The target is a DUF721 domain-containing protein from Candidatus Moranbacteria bacterium RBG_13_45_13, in a sequence that may represent only one domain of it. DUF marks a domain of unknown function. The binder is a nanobody of 123 residues, and numbering runs sequentially along each chain as shown. Every structure and every outcome described here is computed, not measured in an experiment.

Target sequence: MKRIADLLNKKRNSRNSSDEIDEKTVESILFDFLGNEAGAVSRSDIKETKWKDYKFFIRASHPVVASEIWRRREKIMNGINERAGKEIIREIKVK

Starting nanobody sequence: QVQLVESGGGLAKPGGSLRLSCVATGTGFPILAMGWYRQAPGKDRELVAEIWNSGYLRYADSVKGRFTISRDDAKNAVYLQMSDLKSEDTAVYYCNILLVRDLPDYDEYSEYWGQGTRVTVSS

This is the structural model for those sequences.
């Protein structure tokens, strides 16, 4: 009997680009860090994200949220790269 | 270059008061946030209070009702009025400022820390 975790992993791995980390996965890791570390940042506080050329751009709803993200940028970046198994983000830019 | 000059620390008795001051020079860009963090021996640095250019305020739960933060933008100064001091308030207090430069695609942030001023509360 397969575990629930194995079934979920197989469902996720059915994508054509199984070696690539997609932008939604990067975004999910971001929200996990913000929820656990800051405790007050919700998905609605993040208006837009963009991942390009080793840079992760985040547009926040408010300067306080932007500053919280900026102050935690190294932890967020390290967390994303660790889960990716390689360095895919070298900078976090916030607006 | 940015410089932060802290003053007002020292020794106090329980129930006493102190006022910390911090003046920033050489900033070059608007100061978005000014505040105070503290670090007791063997503990992580923690936020005490922060005040934003908008007037938004944050306080650590442990200091609410006892400490009051204020800023004077004409002097680029931030103040922490500490009242009803407790032994748990013993720490090195660090002034912190967050500067912002607005750019088309993102904001450029810079953060600066003071050298620290020691506050000791003991009977």
């Amino acid at each position: 009997m397969k575990r629930i975790a194995d079934l979920l992993n197989k469902k996720r791995n059915s994508r054509n680009s199984s070696d690539e980390i997609d932008e939604k996965t990067v975004e999910s890791i971001l929200f996990d860090f913000l929820g656990n570390e800051a405790g007050a940042v919700s998905r609605s506080d993040i208006k837009e994200t963009k991942w390009k050329d080793y840079k992760f751009f985040i547009r926040a709803s408010h300067p306080v949220v932007a500053s919280e993200i900026w102050r935690r940028r190294e932890k967020i970046m390290n967390g994303i790269n660790e889960r990716a198994g390689k360095e895919i983000i070298r900078e976090i830019k916030v607006k | 270059q940015v410089q932060l000059v802290e003053s007002g620390g020292g020794l106090a008795k329980p129930g006493g008061s102190l006022r910390l001051s911090c003046v920033a020079t050489g900033t070059g860009f608007p100061i978005l946030a000014m505040g105070w963090y503290r670090q007791a021996p063997g503990k992580d640095r923690e936020l005490v209070a922060e005040i934003w250019n908008s007037g938004y305020l944050r306080y650590a739960d442990s200091v609410k009702g006892r400490f009051t933060i204020s800023r004077d933008d004409a002097k680029n100064a931030v103040y922490l009025q500490m009242s009803d001091l407790k032994s748990e308030d013993t720490a090195v207090y660090y002034c912190n400022i967050l500067l912002v430069r607005d750019l088309p695609d993102y904001d450029e942030y810079s953060e600066y820390w003071g050298q620290g001023t020691r506050v000791t509360v003991s009977s």

In the modelled complex, the starting design sits across a helical surface of the target and along the edge of a neighbouring strand. On the helical side, the binder's L32 (CDR1) and W52 (CDR2) lie against the target's P63, with W52 also reaching V64 and S67, and Y56 (CDR2) covers V64 as well. L98, Y109 and E111, all in CDR3, meet the target's W70, and Y109 also touches S67. Charge frames this patch. The binder's E50 and E111 form salt bridges with the target's R71, to which N96 also hydrogen-bonds, while R58 pairs with E68 but lies near the like-charged R71. On the strand side, Y106 rests on the target's K93, D102 and D107 form salt bridges with K95, the backbone of L103 hydrogen-bonds to K95, and D107 shares a backbone-to-backbone hydrogen bond with V94. This is the first working design.

The first variant carries Y106F/Y109N, two mutations in CDR3. If they are made, binding to the target is predicted to be much poorer, so the working design is unchanged. Y106 lies on the target's K93 and Y109 on S67 and W70, whereas neither replacement is placed with confidence. Asparagine offers W70 a small polar group instead of an aromatic ring, which may contribute, but the pair is tested together and the loss cannot be assigned to either mutation.

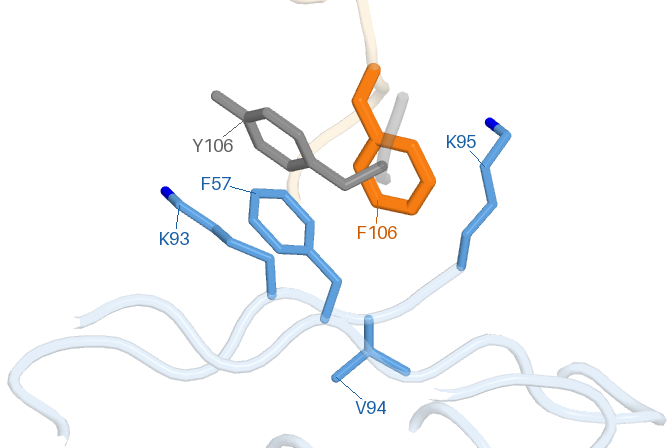
Close-up of Y106F beside the target's F57, K93, V94 and K95 (blue), with the old side chain in gray and the new one in orange, laid onto the earlier design's pose. Dashes in these pictures mark polar contacts in a single prediction; the text follows the consensus of the predictions, so the two can differ.

The second variant is D107R, also in CDR3. Given this mutation, it is expected to fall short of the working design in binding the target, and it is not carried forward. D107 forms a salt bridge with the target's K95 and pairs through its backbone with V94; the model gives no reliable placement for R107. A likely reason is charge, since arginine replaces an attraction to K95 with a repulsion.

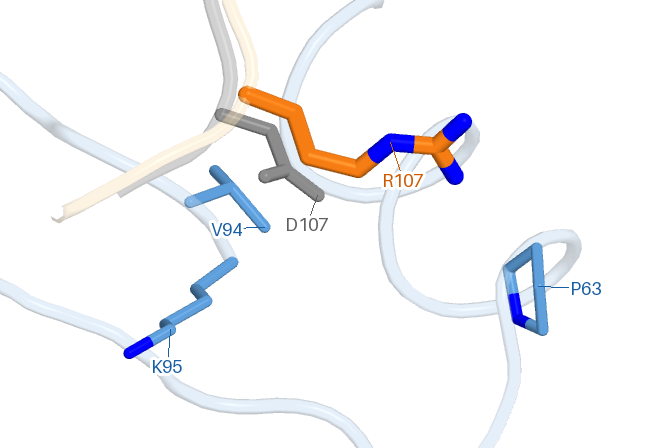
Close-up of D107R near the target's P63, V94 and K95.

Next comes Y109D, a single mutation at the position facing S67 and W70. It is predicted to weaken binding severely, and the working design stays as it is. The tyrosine ring lies against both target residues, while the aspartate has no confidently modelled position. The inference is that a small, charged side chain is a poor partner for the broad aromatic surface of W70.

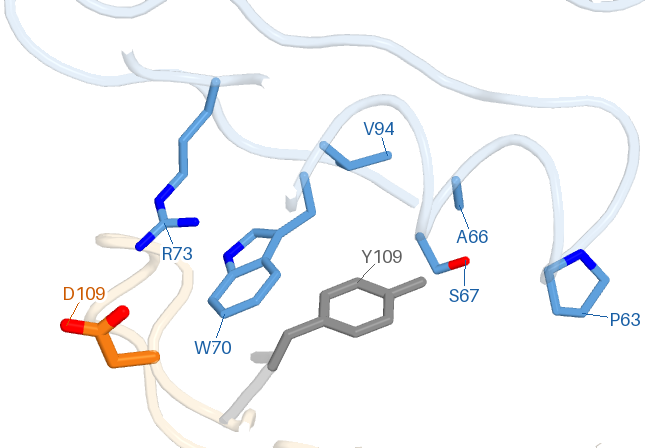
Close-up of Y109D near the target's P63, A66, S67, W70, R73 and V94, laid onto the earlier design's pose.

Y106Q returns to the residue that rests on the target's K93. The model says this mutation greatly weakens the interface with the target, and the tyrosine is retained. Glutamine is polar and uncharged but has no ring, and its contacts cannot be assigned with confidence. The loss of aromatic surface over K93 is a plausible cause.

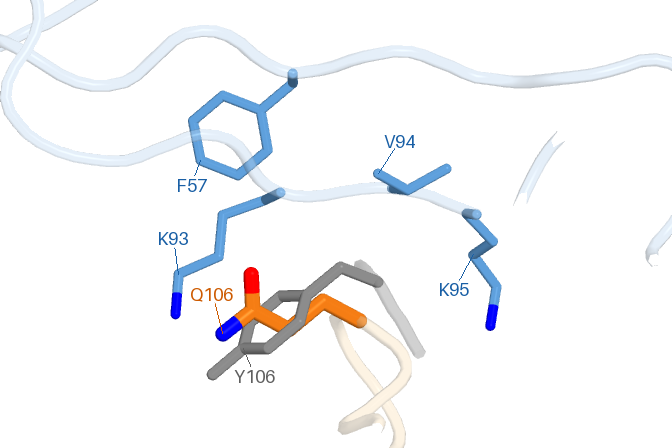
Close-up of Y106Q near the target's F57, K93, V94 and K95, laid onto the earlier design's pose.

Y106G removes the side chain at the same position altogether. If it is made, binding to the target is predicted to be poorer, though the drop is less severe than for glutamine, and the working design again keeps Y106. Glycine has nothing with which to cover K93, and its placement is uncertain too. A missing ring fits both variants, but it does not explain why glutamine fares worse than glycine.

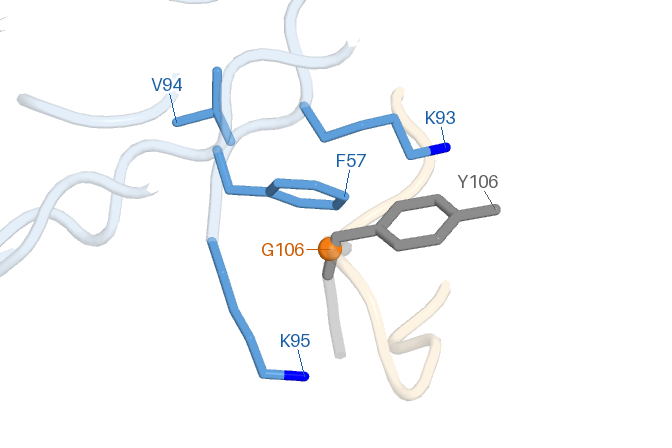
Close-up of Y106G near the target's F57, K93, V94 and K95.

The next variant combines R58K in CDR2 with P104M in CDR3. Given these mutations, it is expected to fall far short of the working design in binding the target, and neither is kept. R58 forms a salt bridge with the target's E68, and P104 only grazes K95; neither new side chain has a dependable pose. Lysine preserves the positive charge opposite E68, so charge alone does not account for the result, and the pair leaves open which mutation is responsible.

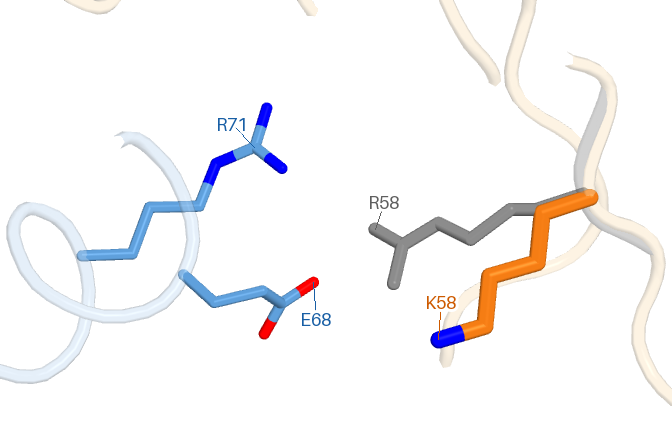
Close-up of R58K near the target's E68 and R71, laid onto the earlier design's pose.

L32I/D107Y pairs a small change in CDR1 with a large one in CDR3. Together the two mutations are predicted to improve binding, and both are carried forward into a new working design. L32 lies against the target's P63, a contact that I32 does not hold steadily in this model. D107 gives up its salt bridge with K95, but Y107 keeps the backbone pairing with V94 and spreads over A66 and K95. Nearby, the backbone of P104 now hydrogen-bonds to K95, and the side chain of Y109 to the backbone of S67. The larger, aromatic surface of Y107 may outweigh the lost charge pair, although the two mutations are not tested separately.

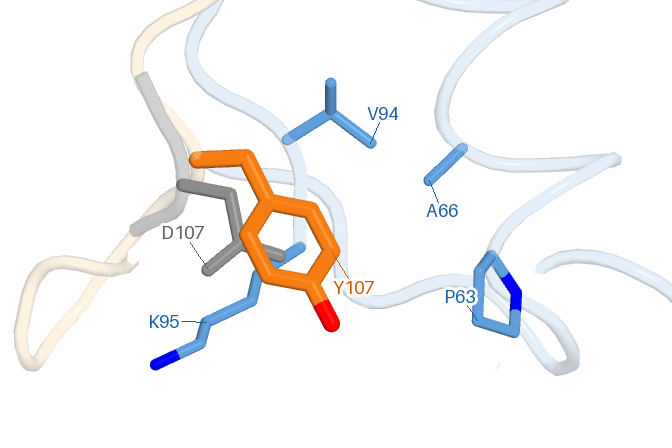
Close-up of D107Y near the target's P63, A66, V94 and K95.

Y109H is built on this new working design. The model says the mutation leaves the interface with the target intact, at about the same predicted strength, and Y109 is kept. Like the tyrosine, H109 rests on S67 and W70 and hydrogen-bonds to S67. Histidine is also aromatic, which probably explains why it is tolerated here.

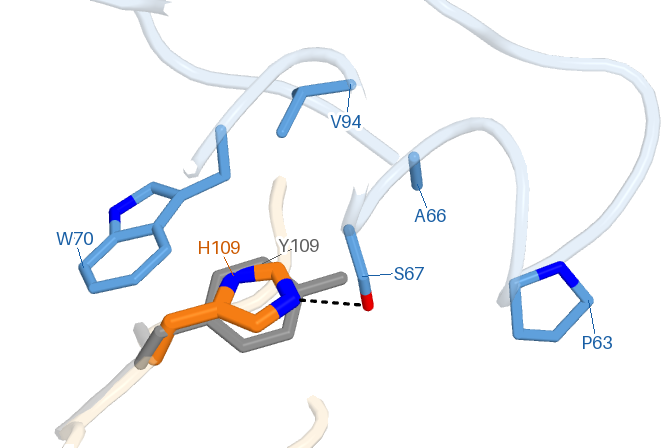
Close-up of Y109H near the target's P63, A66, S67, W70 and V94.

P104D changes the CDR3 residue whose backbone hydrogen-bonds to the target's K95. If it is made, binding to the target is predicted to be poorer, and P104 stays. The backbone hydrogen bond survives, and an acidic side chain near a lysine might be thought favorable, so the contacts do not explain the loss.

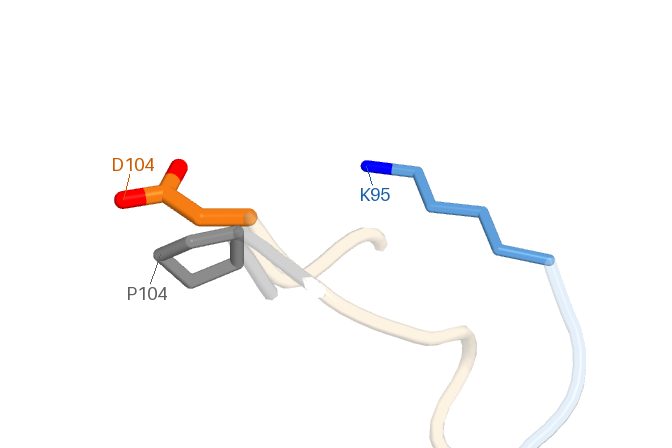
Close-up of P104D near the target's K95.

E50D shortens an acidic side chain in CDR2 while keeping its charge. Given this mutation, the variant is expected to equal the working design in binding the target; it brings no gain, and E50 is retained. E50 forms a salt bridge with the target's R71 and lies near the like-charged E68, whereas the shorter D50 makes no steady contact. R58 also moves out of its unfavorable closeness to R71. That relief, together with the remaining salt bridge from E111, may offset the lost one.

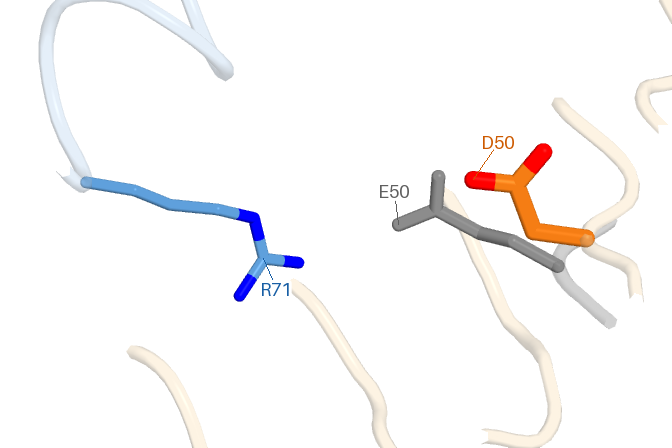
Close-up of E50D near the target's R71.

Y107R tests arginine again at position 107, now in place of tyrosine. It is predicted to weaken binding, and Y107 remains. R107 keeps the backbone pairing with V94 and still touches K95, but it no longer covers A66. The salt bridge between D102 and K95 disappears, as does the hydrogen bond from Y109 to the backbone of S67. Placing another positive charge beside K95 is the probable difficulty, as it may be for D107R.

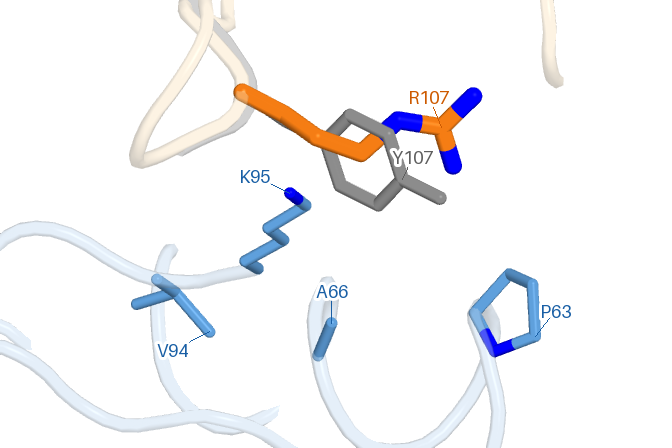
Close-up of Y107R near the target's P63, A66, V94 and K95.

Y109F removes only the hydroxyl group from the tyrosine that faces W70. The model says this mutation strengthens the interface with the target, and F109 enters the working design. The side chain's hydrogen bond to the backbone of S67 is lost, but the ring still lies on S67 and W70 and now also reaches A66, while Y107 gains contact with P63. The inference is that a less polar ring suits this largely hydrophobic patch, and that the hydrogen bond is dispensable.

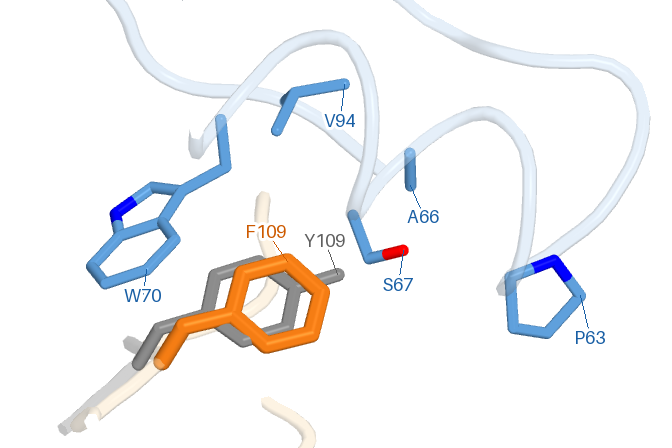
Close-up of Y109F near the target's P63, A66, S67, W70 and V94.

Y107W places a larger aromatic side chain at position 107. If it is made, binding to the target is predicted to be poorer, so Y107 is kept. W107 preserves every contact of the tyrosine, with P63, A66, K95 and the backbone of V94. The model even adds a hydrogen bond from the binder's Y37 to R71 and a contact between F109 and V94. The listed contacts therefore give no reason for the decline.

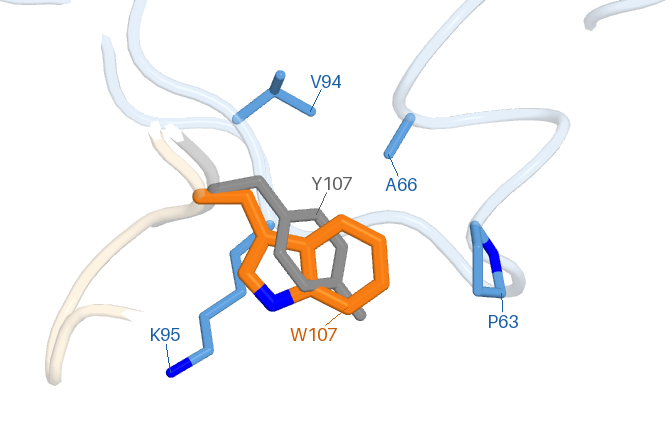
Close-up of Y107W near the target's P63, A66, V94 and K95.

W52F exchanges one aromatic residue for a smaller one in CDR2. Given this mutation, the variant is expected to surpass the working design in binding the target, and F52 is carried forward. W52 touches P63, V64 and S67, while F52 retains only V64. Fewer contacts accompany a better prediction, so they do not explain it; an easier fit for the smaller ring is possible but not shown.

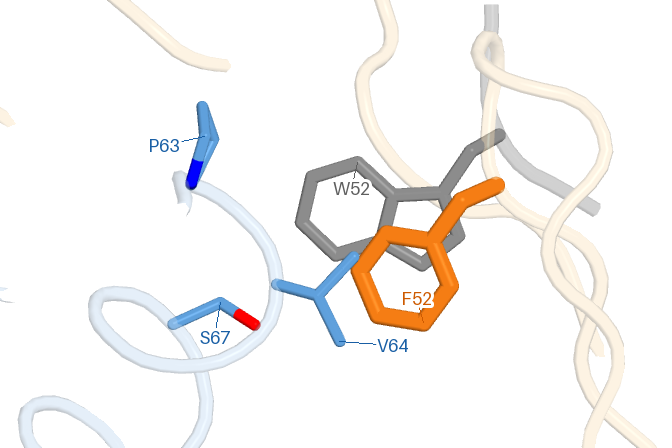
Close-up of W52F near the target's P63, V64 and S67.

L98F puts an aromatic ring where a CDR3 leucine meets the target's W70. It is predicted to weaken binding severely, and L98 is retained. F98 still lies against W70 and adds contacts with S67 and R71, so the result runs against the contact pattern. The bulkier ring may disturb its surroundings, but the model does not establish this.

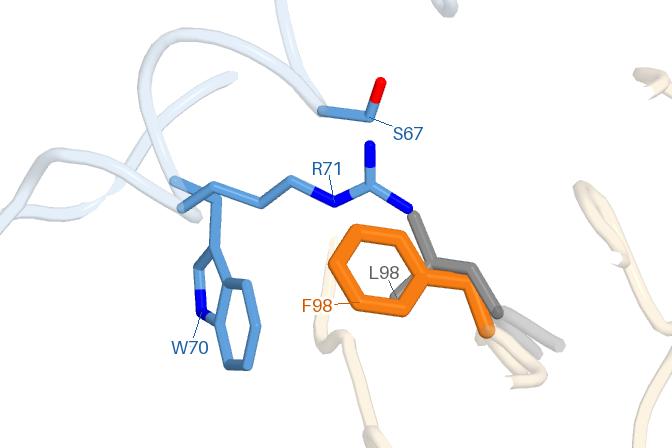
Close-up of L98F near the target's S67, W70 and R71.

G28E introduces a negative charge in CDR1. The model says this mutation leaves the interface with the target essentially unchanged, and G28 is kept. Neither residue makes a steady contact with the target, which fits the absence of a clear effect.

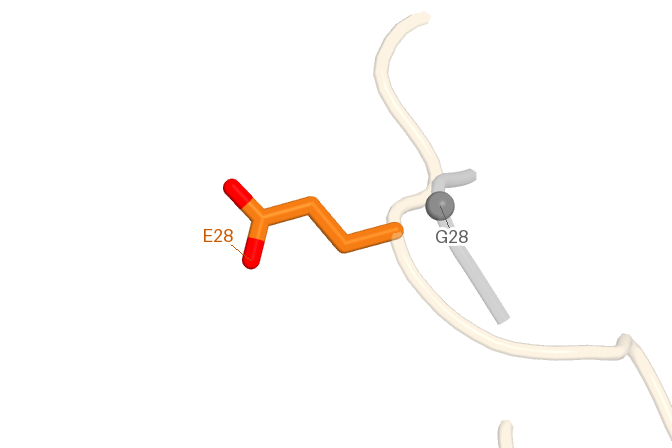
Close-up of G28E, with no target residue close enough to be drawn.

The best design overall is thus the one that carries L32I, W52F, D107Y and Y109F. It is predicted to bind far better than the starting design, though its modelled interface earns only moderate confidence.

Sequence of the best design: QVQLVESGGGLAKPGGSLRLSCVATGTGFPIIAMGWYRQAPGKDRELVAEIFNSGYLRYADSVKGRFTISRDDAKNAVYLQMSDLKSEDTAVYYCNILLVRDLPDYYEFSEYWGQGTRVTVSS

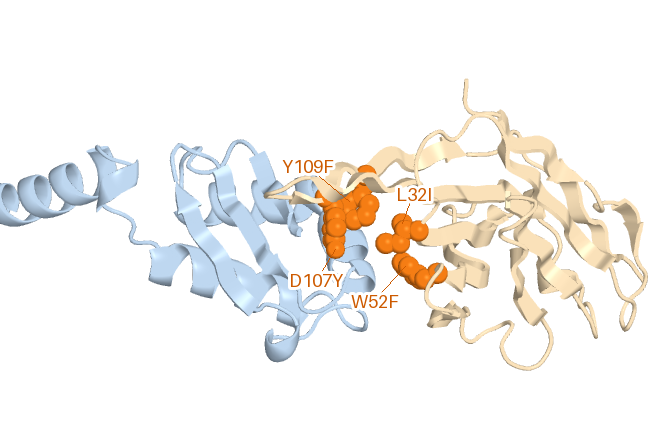
The whole complex of the best design, with the target in pale blue, the binder in pale orange and the side chains that differ from the start as orange spheres.

For this target, the predictions favor a binder that lays compact hydrophobic and aromatic side chains over the patch around P63, V64, A66 and W70. Position 109 carries much of that contact and wants an aromatic ring: phenylalanine is favored over tyrosine, histidine matches tyrosine, and aspartate is strongly disfavored. Asparagine also appears in a poor variant, but only alongside Y106F. At position 98, leucine is favored over phenylalanine, and at position 52 phenylalanine over tryptophan, so neither a larger ring nor a longer list of contacts is a reliable guide.

Along the strand, Y106 should keep its ring over K93, since glutamine and glycine are both predicted to be worse; phenylalanine there remains unresolved. Tyrosine suits position 107 better than arginine or tryptophan, and arginine is best avoided beside K95. The advantage of tyrosine over the original aspartate is less certain, because it arrives together with L32I. P104 is best left alone, as aspartate weakens the prediction and methionine is seen only in a poor pair with R58K.

Around this core, the target's basic R71 and K95 invite acidic partners, and the modelled salt bridges from E50, E111 and D102 answer them. Their value is not uniform, since shortening E50 to aspartate costs nothing in the prediction, while E111 and D102 are never mutated. R58 faces the acidic E68, but its own contribution is not isolated. Position 28 lies outside the contact area, and a change there is expected to matter little.